The target is a type II toxin-antitoxin system RelE/ParE family toxin from Azospirillum.

Target sequence: MARLELTAAAEADLEQIGDYIAHENPLAAVRLVLDIREHCRKIAKVPGIGRPRPDLGTCLRSLALPPYVIVYCHTEPDRVVVIRIIHGARDLSRLIQE

Starting nanobody, numbered sequentially along the chain: EVQLVESGGGLVQPGGSLRLSCVGSGRRFLLYGVGWYRQAPGQEPEFLARITIEGTITYADSVKGRFTISRDLAKSTVYLQMDYLKPEDTAVYYCNAARRARKPEAWGQGTQVTVSS

Predicted structure:
């Protein structure tokens, strides 16, 4: 199992997702946040599970969890860094630049 | 906004027990981990226990075995059960809410616990 990290931007993305859902349904927000984190752990177990995304950057991969997309990098055999967690309709290339 | 109120403090004899409550408000409260801390006069604040959104619990070594953290999600409440209290446990007890360890976003105002004969 690779070491899993989320960037500050990815942590902020997850917080915003949870906050948005919690506005109407706090328990659903908790369930969604936990589900996204579980998918991140799944990536750490199998770093190749997502699609390669050379269009977004070297080493980048993505895993869909509709309507969200988890963008991550596997830089070493032992490390997975989640870069962003984004609603699939947004402009991924602009968001990834940070 | 997330707001926290502690309650359940008071005067208790050595060897006694108290249960503190940290009641959270705000629509986002359930998205936060909650930690318990205490501060005696003239001392630095001390971490006691934390429960994460996933339910993972961490205790400070100084209280492990005597203090138990728990939560009731339906009541938006986190508890600290304190058993076998000693005079050294006398302090103001605080809870905080944080999404990441060591980055609290809200604190309660505190509740006094006094352990004395």
């Amino acid at each position: 199992m690779a070491r899993l990290e989320l960037t500050a931007a990815a942590e902020a993305d997850l917080e915003q997702i949870g906050d948005y859902i919690a506005h109407e349904n706090p328990l659903a927000a908790v369930r969604l946040v936990l589900d996204i984190r579980e998918h991140c752990r799944k990536i750490a177990k199998v770093p190749g599970i997502g699609r390669p995304r050379p269009d977004l950057g070297t080493c980048l991969r993505s895993l869909a969890l509709p309507p969200y997309v988890i963008v991550y990098c596997h830089t070493e055999p032992d490390r997975v860094v989640v870069i962003r967690i984004i609603h699939g309709a947004r402009d991924l290339s602009r968001l990834i630049q940070e | 906004e997330v707001q926290l109120v502690e309650s359940g403090g008071g005067l208790v004899q050595p060897g006694g027990s108290l249960r503190l409550s940290c009641v959270g408000s705000g629509r986002r409260f359930l998205l936060y981990g909650v930690g318990w801390y205490r501060q005696a006069p003239g001392q630095e604040p001390e971490f006691l226990a934390r429960i994460t959104i996933e339910g993972t619990i961490t205790y400070a070594d100084s209280v492990k075995g005597r203090f138990t953290i728990s939560r009731d999600l339906a009541k938006s409440t986190v508890y600290l059960q304190m058993d076998y209290l000693k005079p050294e446990d006398t302090a103001v007890y605080y809870c905080n809410a944080a999404r990441r360890a060591r980055k609290p976003e809200a604190w309660g105002q505190g509740t006094q616990v006094t352990v004395s004969s």

All structures and effects on binding described here come from predicted complexes and their interface scores, not from measurements.

## Round 1: R27G and L31F

What happens when the nanobody's CDR1 takes R27G and L31F together?

Result: The pair is far inferior by the score, and the starting nanobody remains the working design. Binder R27 originally hydrogen-bonds to the backbone of target A22, H23 and E24, while binder L31 rests against target G18, A29 and V30. The variant cannot be placed reliably, so its contacts are unknown and neither mutation can be blamed alone.

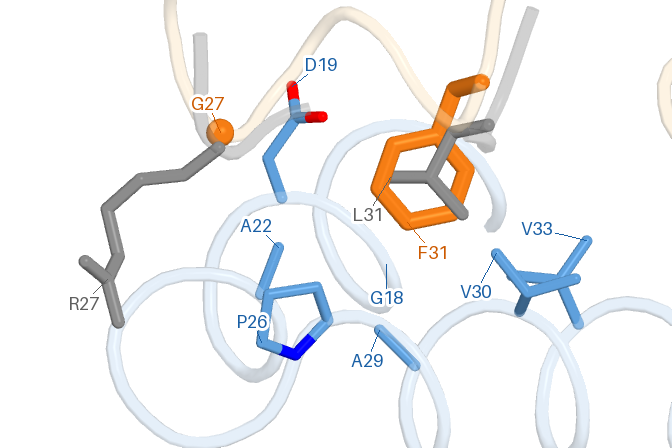
R27G and L31F, with old side chains in gray, new in orange, and target residues including G18, A22, A29 and V30 in blue. Throughout, dashed lines are the polar contacts of just the one model drawn; the description keeps to bonds found in a majority of the models.

## Round 2: R100V

How does R100V in CDR3 fare?

Result: It is superior by the score and enters the working design. Binder R100 forms a salt bridge with target E15, whereas valine only grazes target E11 and R37. Binder R102 now pairs with E15, suggesting that a neighbor can take over the charge interaction. Elsewhere, binder R27 gains contact with target P26, and binder I53 eases away from target V30.

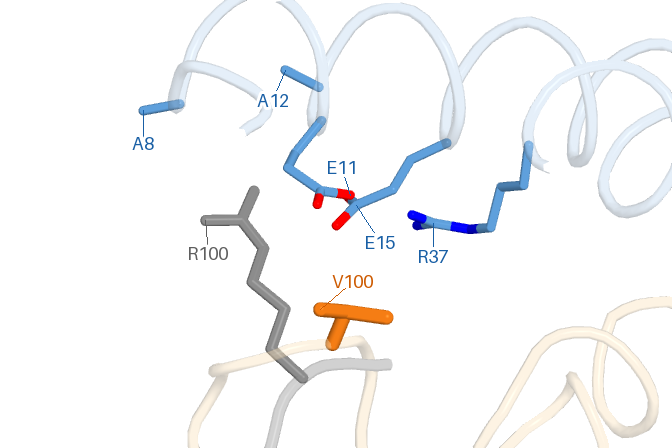
R100V beside target A8, E11, A12, E15 and R37.

## Round 3: R102L

What does R102L, also in CDR3, do?

Result: By the score it is far inferior, so R102 stays. The salt bridge to target E15 disappears, and leucine finds no lasting contact. With R100 already replaced, this design may depend on R102 to engage that acidic side chain.

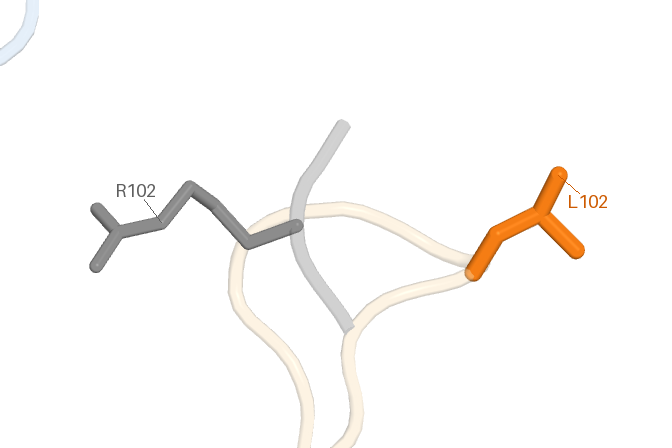
R102L, with the old binder laid onto the new pose and no target residue near enough to draw.

## Round 4: L30I and L31A

How does CDR1 respond to L30I with L31A?

Result: This variant is far inferior by the score and is dropped. In the working design, binder L30 lies against target P26, L27 and V30, and binder L31 against target G18, A29 and V30. The variant has no dependable predicted placement. Reshaping one leucine and shortening the other may spoil this nonpolar fit, though their effects cannot be separated.

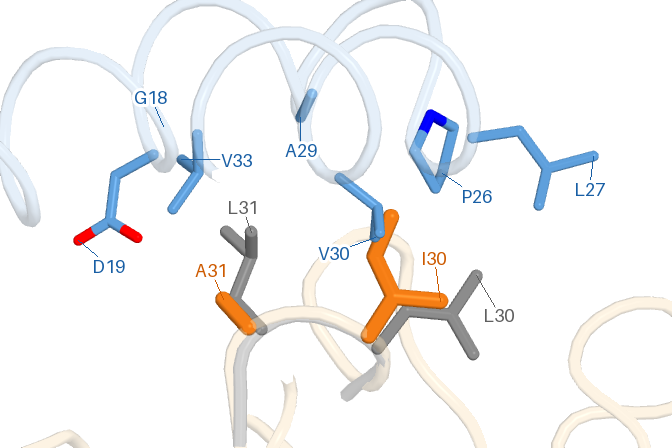
L30I and L31A laid onto the earlier design's pose, near target G18, P26, L27, A29 and V30.

## Round 5: I53L and V100T

What comes of combining I53L in CDR2 with V100T in CDR3?

Result: The combination is inferior by the score, and neither mutation is kept. Binder L53 packs against target V30, V33 and L34, which isoleucine only brushes, while T100 keeps no consistent contact. Two salt bridges vanish: binder E54 to target R41, and binder R102 to target E15. These losses may outweigh the added packing, but either mutation could be responsible.

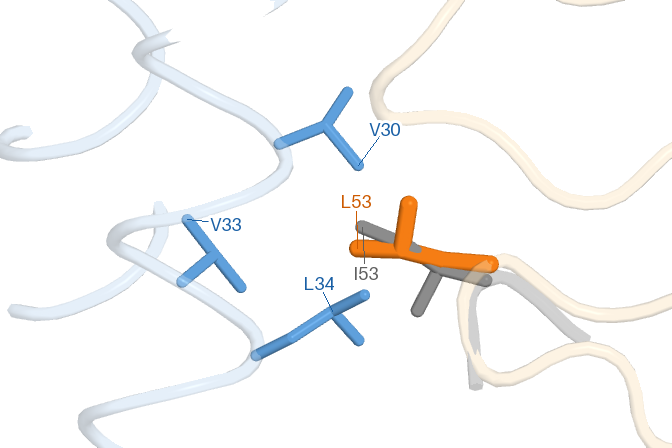
I53L beside target V30, V33 and L34.

## Round 6: R28Y

What is the effect of R28Y in CDR1?

Result: Tyrosine is inferior by the score, leaving the working design unchanged. It touches target D19 and A22 but cannot reproduce arginine's salt bridge to D19. Binder R99 replaces R102 as the salt-bridge partner of target E15, and other packing is both gained and lost. These mixed changes offer no clear explanation.

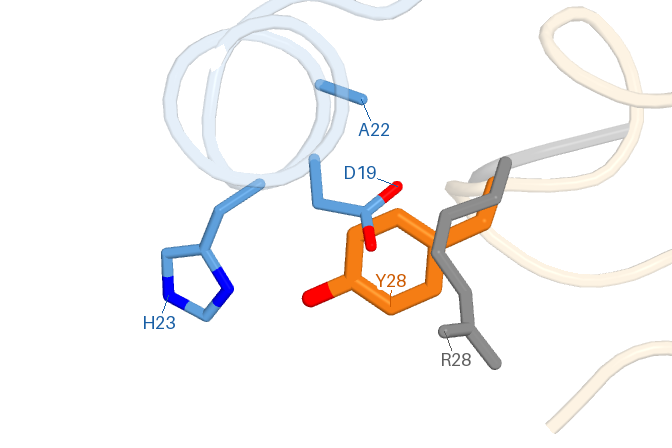
R28Y beside target D19, A22 and H23.

## Round 7: R28T

How does R28T compare at the same position?

Result: Threonine is superior by the score and is carried forward. It also gives up the salt bridge to target D19, while staying in contact with that residue. Binder R99 gains a salt bridge to target E15 and a hydrogen bond to its backbone, and binder V100 settles against target E11. Unlike with tyrosine, binder R102 keeps its bridge to E15. A small polar residue here may let CDR3 seat more fully.

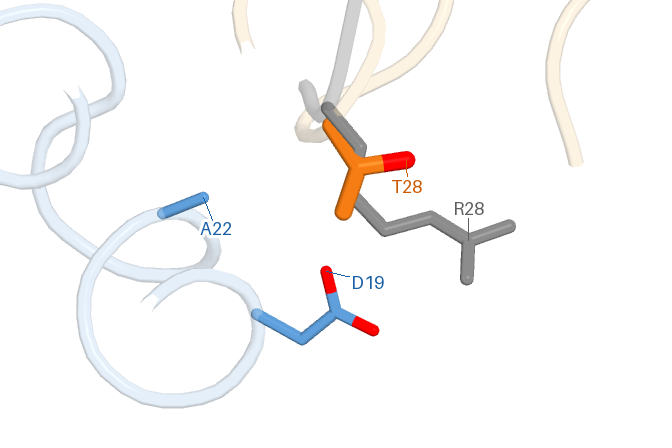
R28T beside target D19 and A22.

## Round 8: A101M

What follows from A101M in CDR3?

Result: The two designs are about level by the score, so alanine stays. Binder A101 touches target E11 and A12, and its backbone hydrogen-bonds to target E15. Methionine preserves all this and adds packing against target A8 and E15, without evident benefit. The useful interactions may be those that alanine already supplies.

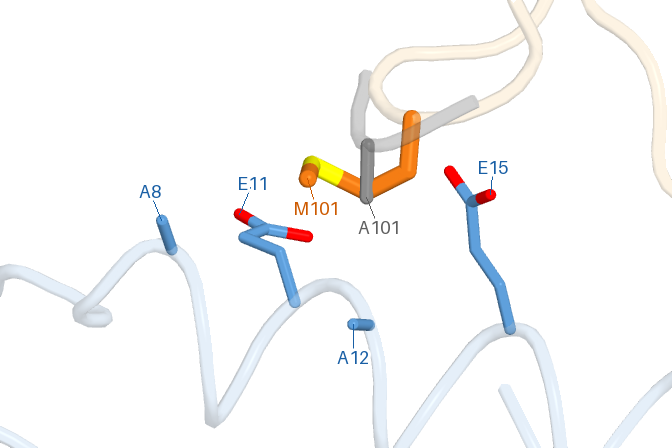
A101M beside target A8, E11, A12 and E15.

## Round 9: T28I

What does T28I do in CDR1?

Result: Isoleucine is far inferior by the score, and T28 is retained. Both residues touch target D19. However, binder L30 loses its packing with target V30, binder E54 its packing with target R37, and binder R99 its hydrogen bond to the target E15 backbone. Replacing a hydroxyl with a larger nonpolar group beside an aspartate may unsettle the wider interface.

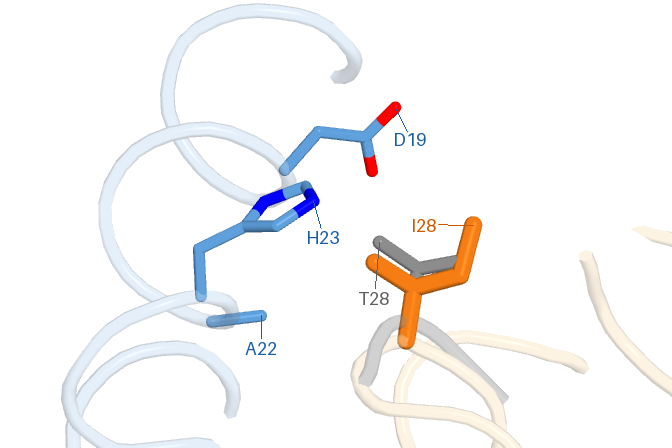
T28I beside target D19, A22 and H23.

## Round 10: L30D

How does the design take L30D in CDR1?

Result: By the score, aspartate is inferior, so leucine remains. Binder L30 covers target P26, L27 and V30, whereas D30 only skims the last two. A short, charged side chain is probably a poor match for this hydrophobic patch.

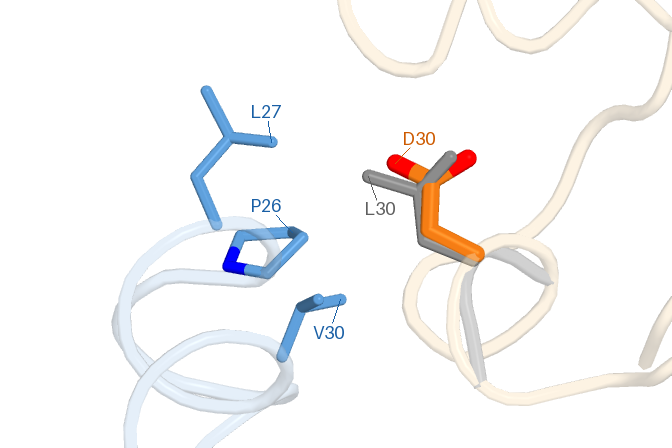
L30D beside target P26, L27 and V30.

## Round 11: I53Y

What happens with I53Y in CDR2?

Result: The mutation is inferior by the score and is set aside. Binder I53 sits against target V30 and V33. Tyrosine instead contacts target V33, L34 and R37, hydrogen-bonding to R37, while binder R99 loses its bond to the target E15 backbone. The new contacts may not repay the cost of accommodating a bulky ring.

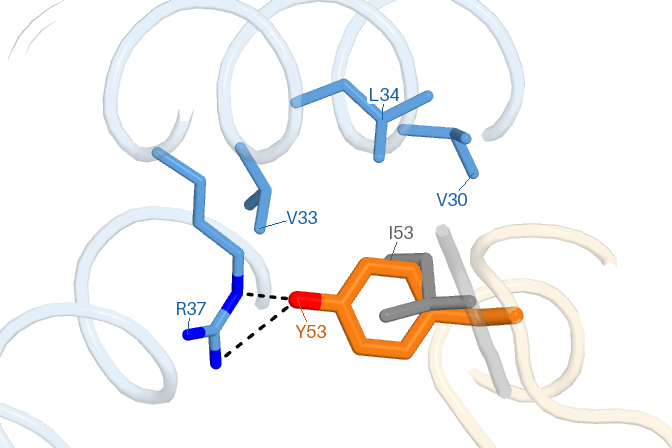
I53Y beside target V30, V33, L34 and R37.

## Round 12: R27V

How does R27V in CDR1 compare?

Result: It is roughly equivalent by the score, and the working design keeps R27. Valine still touches target H23 but loses target P26 and the hydrogen bonds to the backbone of target A22, H23 and E24. Binder R99 and V100 also shed contacts. Arginine's hydrogen bonds therefore appear dispensable in this design.

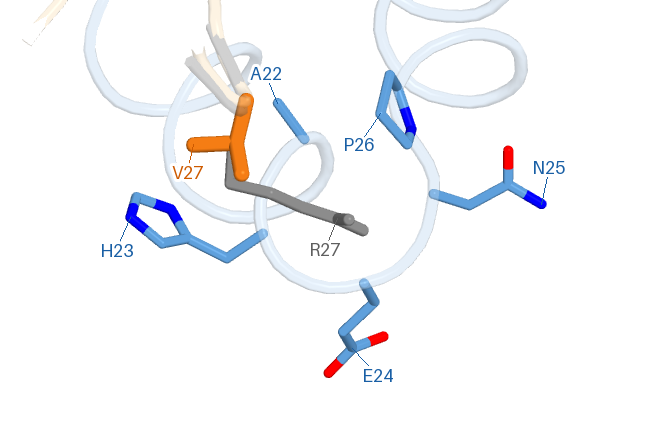
R27V beside target A22, H23, E24, N25 and P26.

## Round 13: L31I

What is the effect of L31I in CDR1?

Result: The variant is far inferior by the score, so L31 stays. Leucine fits against target G18, A29 and V30, but its isomer yields no trustworthy predicted arrangement. Because the two have the same size and similar hydrophobicity, the position of the side-chain branch probably matters here.

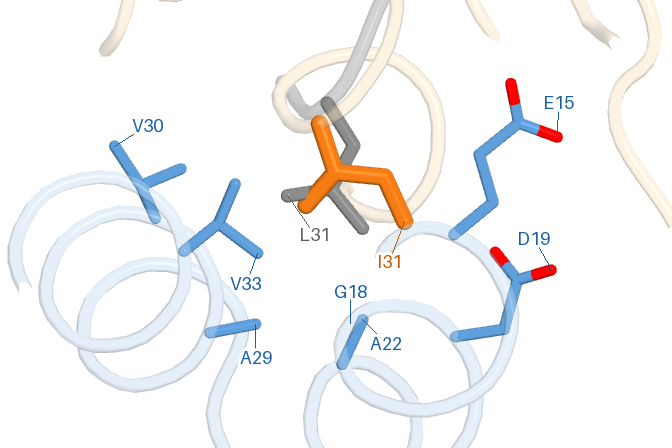
L31I with target residues including G18, A22, A29 and V30.

## Round 14: L30F

How does L30F fare next door?

Result: Phenylalanine is far inferior by the score and is not adopted. Leucine's contacts with target P26, L27 and V30 shrink to a glancing touch on V30. Binder E54 also loses packing with target R37, and binder R102 its salt bridge to target D19. This patch seems to require a fitting shape as well as a nonpolar surface.

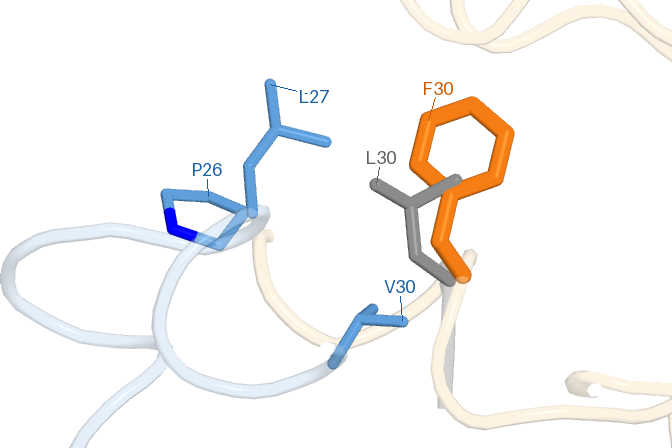
L30F beside target P26, L27 and V30.

## Round 15: E54L

What does E54L do in CDR2?

Result: By the score this design is far inferior, and E54 is retained. Glutamate lies against target L34 and R37 and forms salt bridges with target R37 and R41. With leucine the nanobody shifts, bringing L54 against target L6, L14, I36, R37 and C40. Other contacts form too, but binder R27 leaves target H23 and binder T28 leaves target D19. A hydrophobic residue here may draw the nanobody toward a less favorable position.

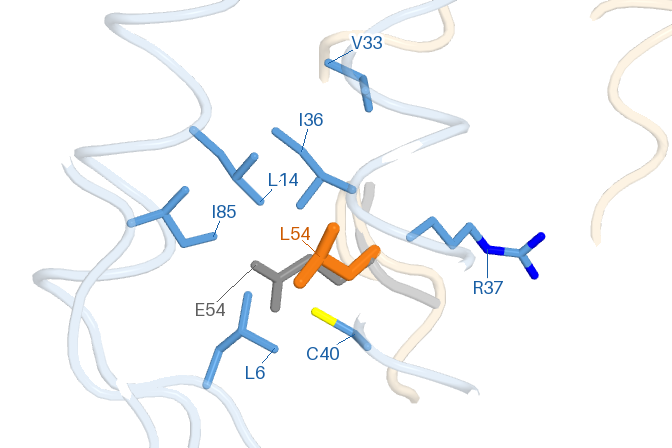
E54L, with the old binder laid onto the new pose, near target L6, L14, I36, R37 and C40.

## Round 16: T28M

What comes of T28M in CDR1?

Result: Methionine is far inferior by the score, so threonine stays. It keeps the contact with target D19 and adds one with target H23, which does not explain the drop. The outcome is at least consistent with a preference for a small polar residue here.

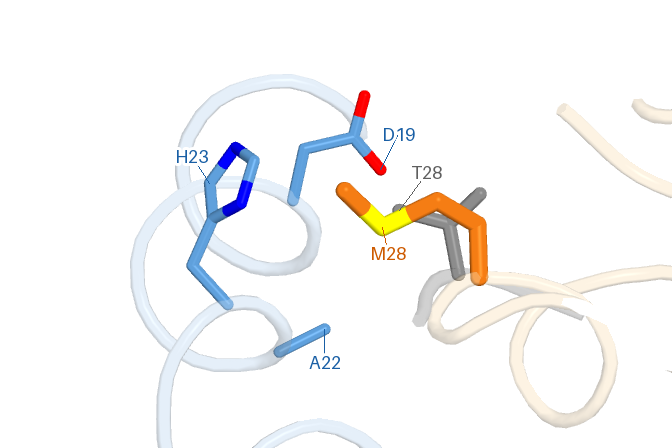
T28M beside target D19, A22 and H23.

## Round 17: E54D and R102L

How do E54D in CDR2 and R102L in CDR3 behave together?

Result: The pair is superior by the score, and both join the working design. Binder D54 gives up the salt bridges to target R37 and R41 and only brushes target L34. Binder L102 loses the bridges to target E15 and D19, but keeps its backbone hydrogen bond to E15 and packs against target E15 and Q16. Binder R99 loses its bond to the E15 backbone.

R102L alone is far inferior in round 3, but the design now also carries T28 and D54. Binder R99 bridges both target E15 and D19, which may free position 102 for packing. Neither mutation can be credited separately.

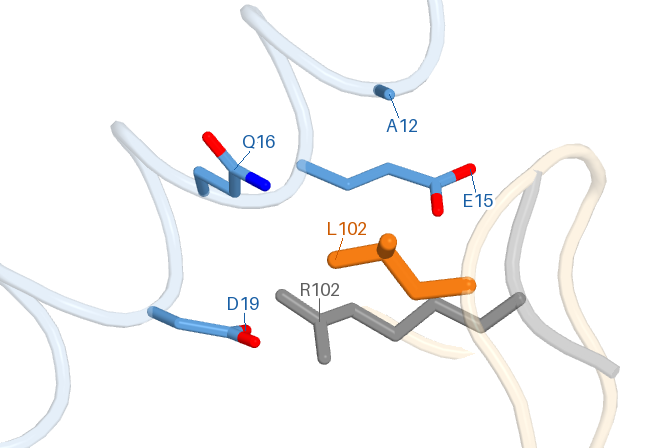
R102L beside target A12, E15, Q16 and D19.

## What this target wants

The best design overall comes from round 17 and carries R28T, E54D, R100V and R102L. It is far superior to the starting nanobody by the score, and its interface is predicted with confidence.

Final sequence: EVQLVESGGGLVQPGGSLRLSCVGSGRTFLLYGVGWYRQAPGQEPEFLARITIDGTITYADSVKGRFTISRDLAKSTVYLQMDYLKPEDTAVYYCNAARVALKPEAWGQGTQVTVSS

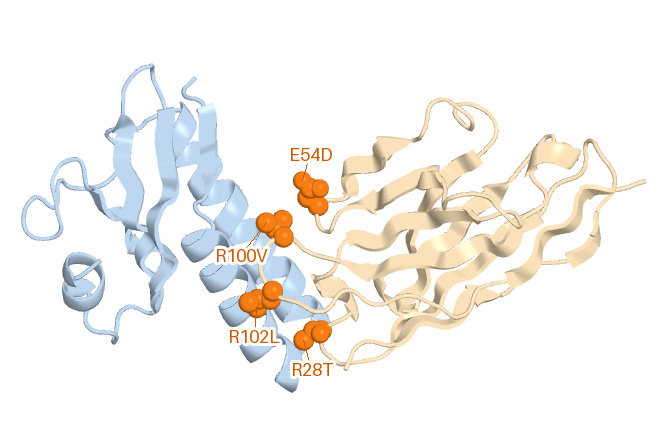
The whole final complex, with the target in pale blue, the binder in pale orange and side chains that differ from the start as orange spheres.

The predictions favor closely fitted aliphatic side chains around target V30. Binder L30 covers target P26, L27 and V30, binder L31 meets target G18, A29 and V30, and binder I53 touches target V30 and V33.

On the target's acidic stretch, they favor binder R99 pairing with target E15 and D19, and a small polar threonine at binder position 28 beside D19. Binder V100, A101 and L102 hydrogen-bond to E15 through their backbones while packing along target E11, A12, E15 and Q16. Leucine at 102 is supported only alongside T28 and D54. Binder position 27 tolerates valine, and 101 tolerates methionine.

In the binder, the predictions argue against aspartate or phenylalanine at 30, isoleucine at 31, larger hydrophobic or aromatic residues at 28, tyrosine at 53, and leucine in place of an acidic residue at 54. Extra contacts or salt bridges alone do not ensure stronger predicted binding.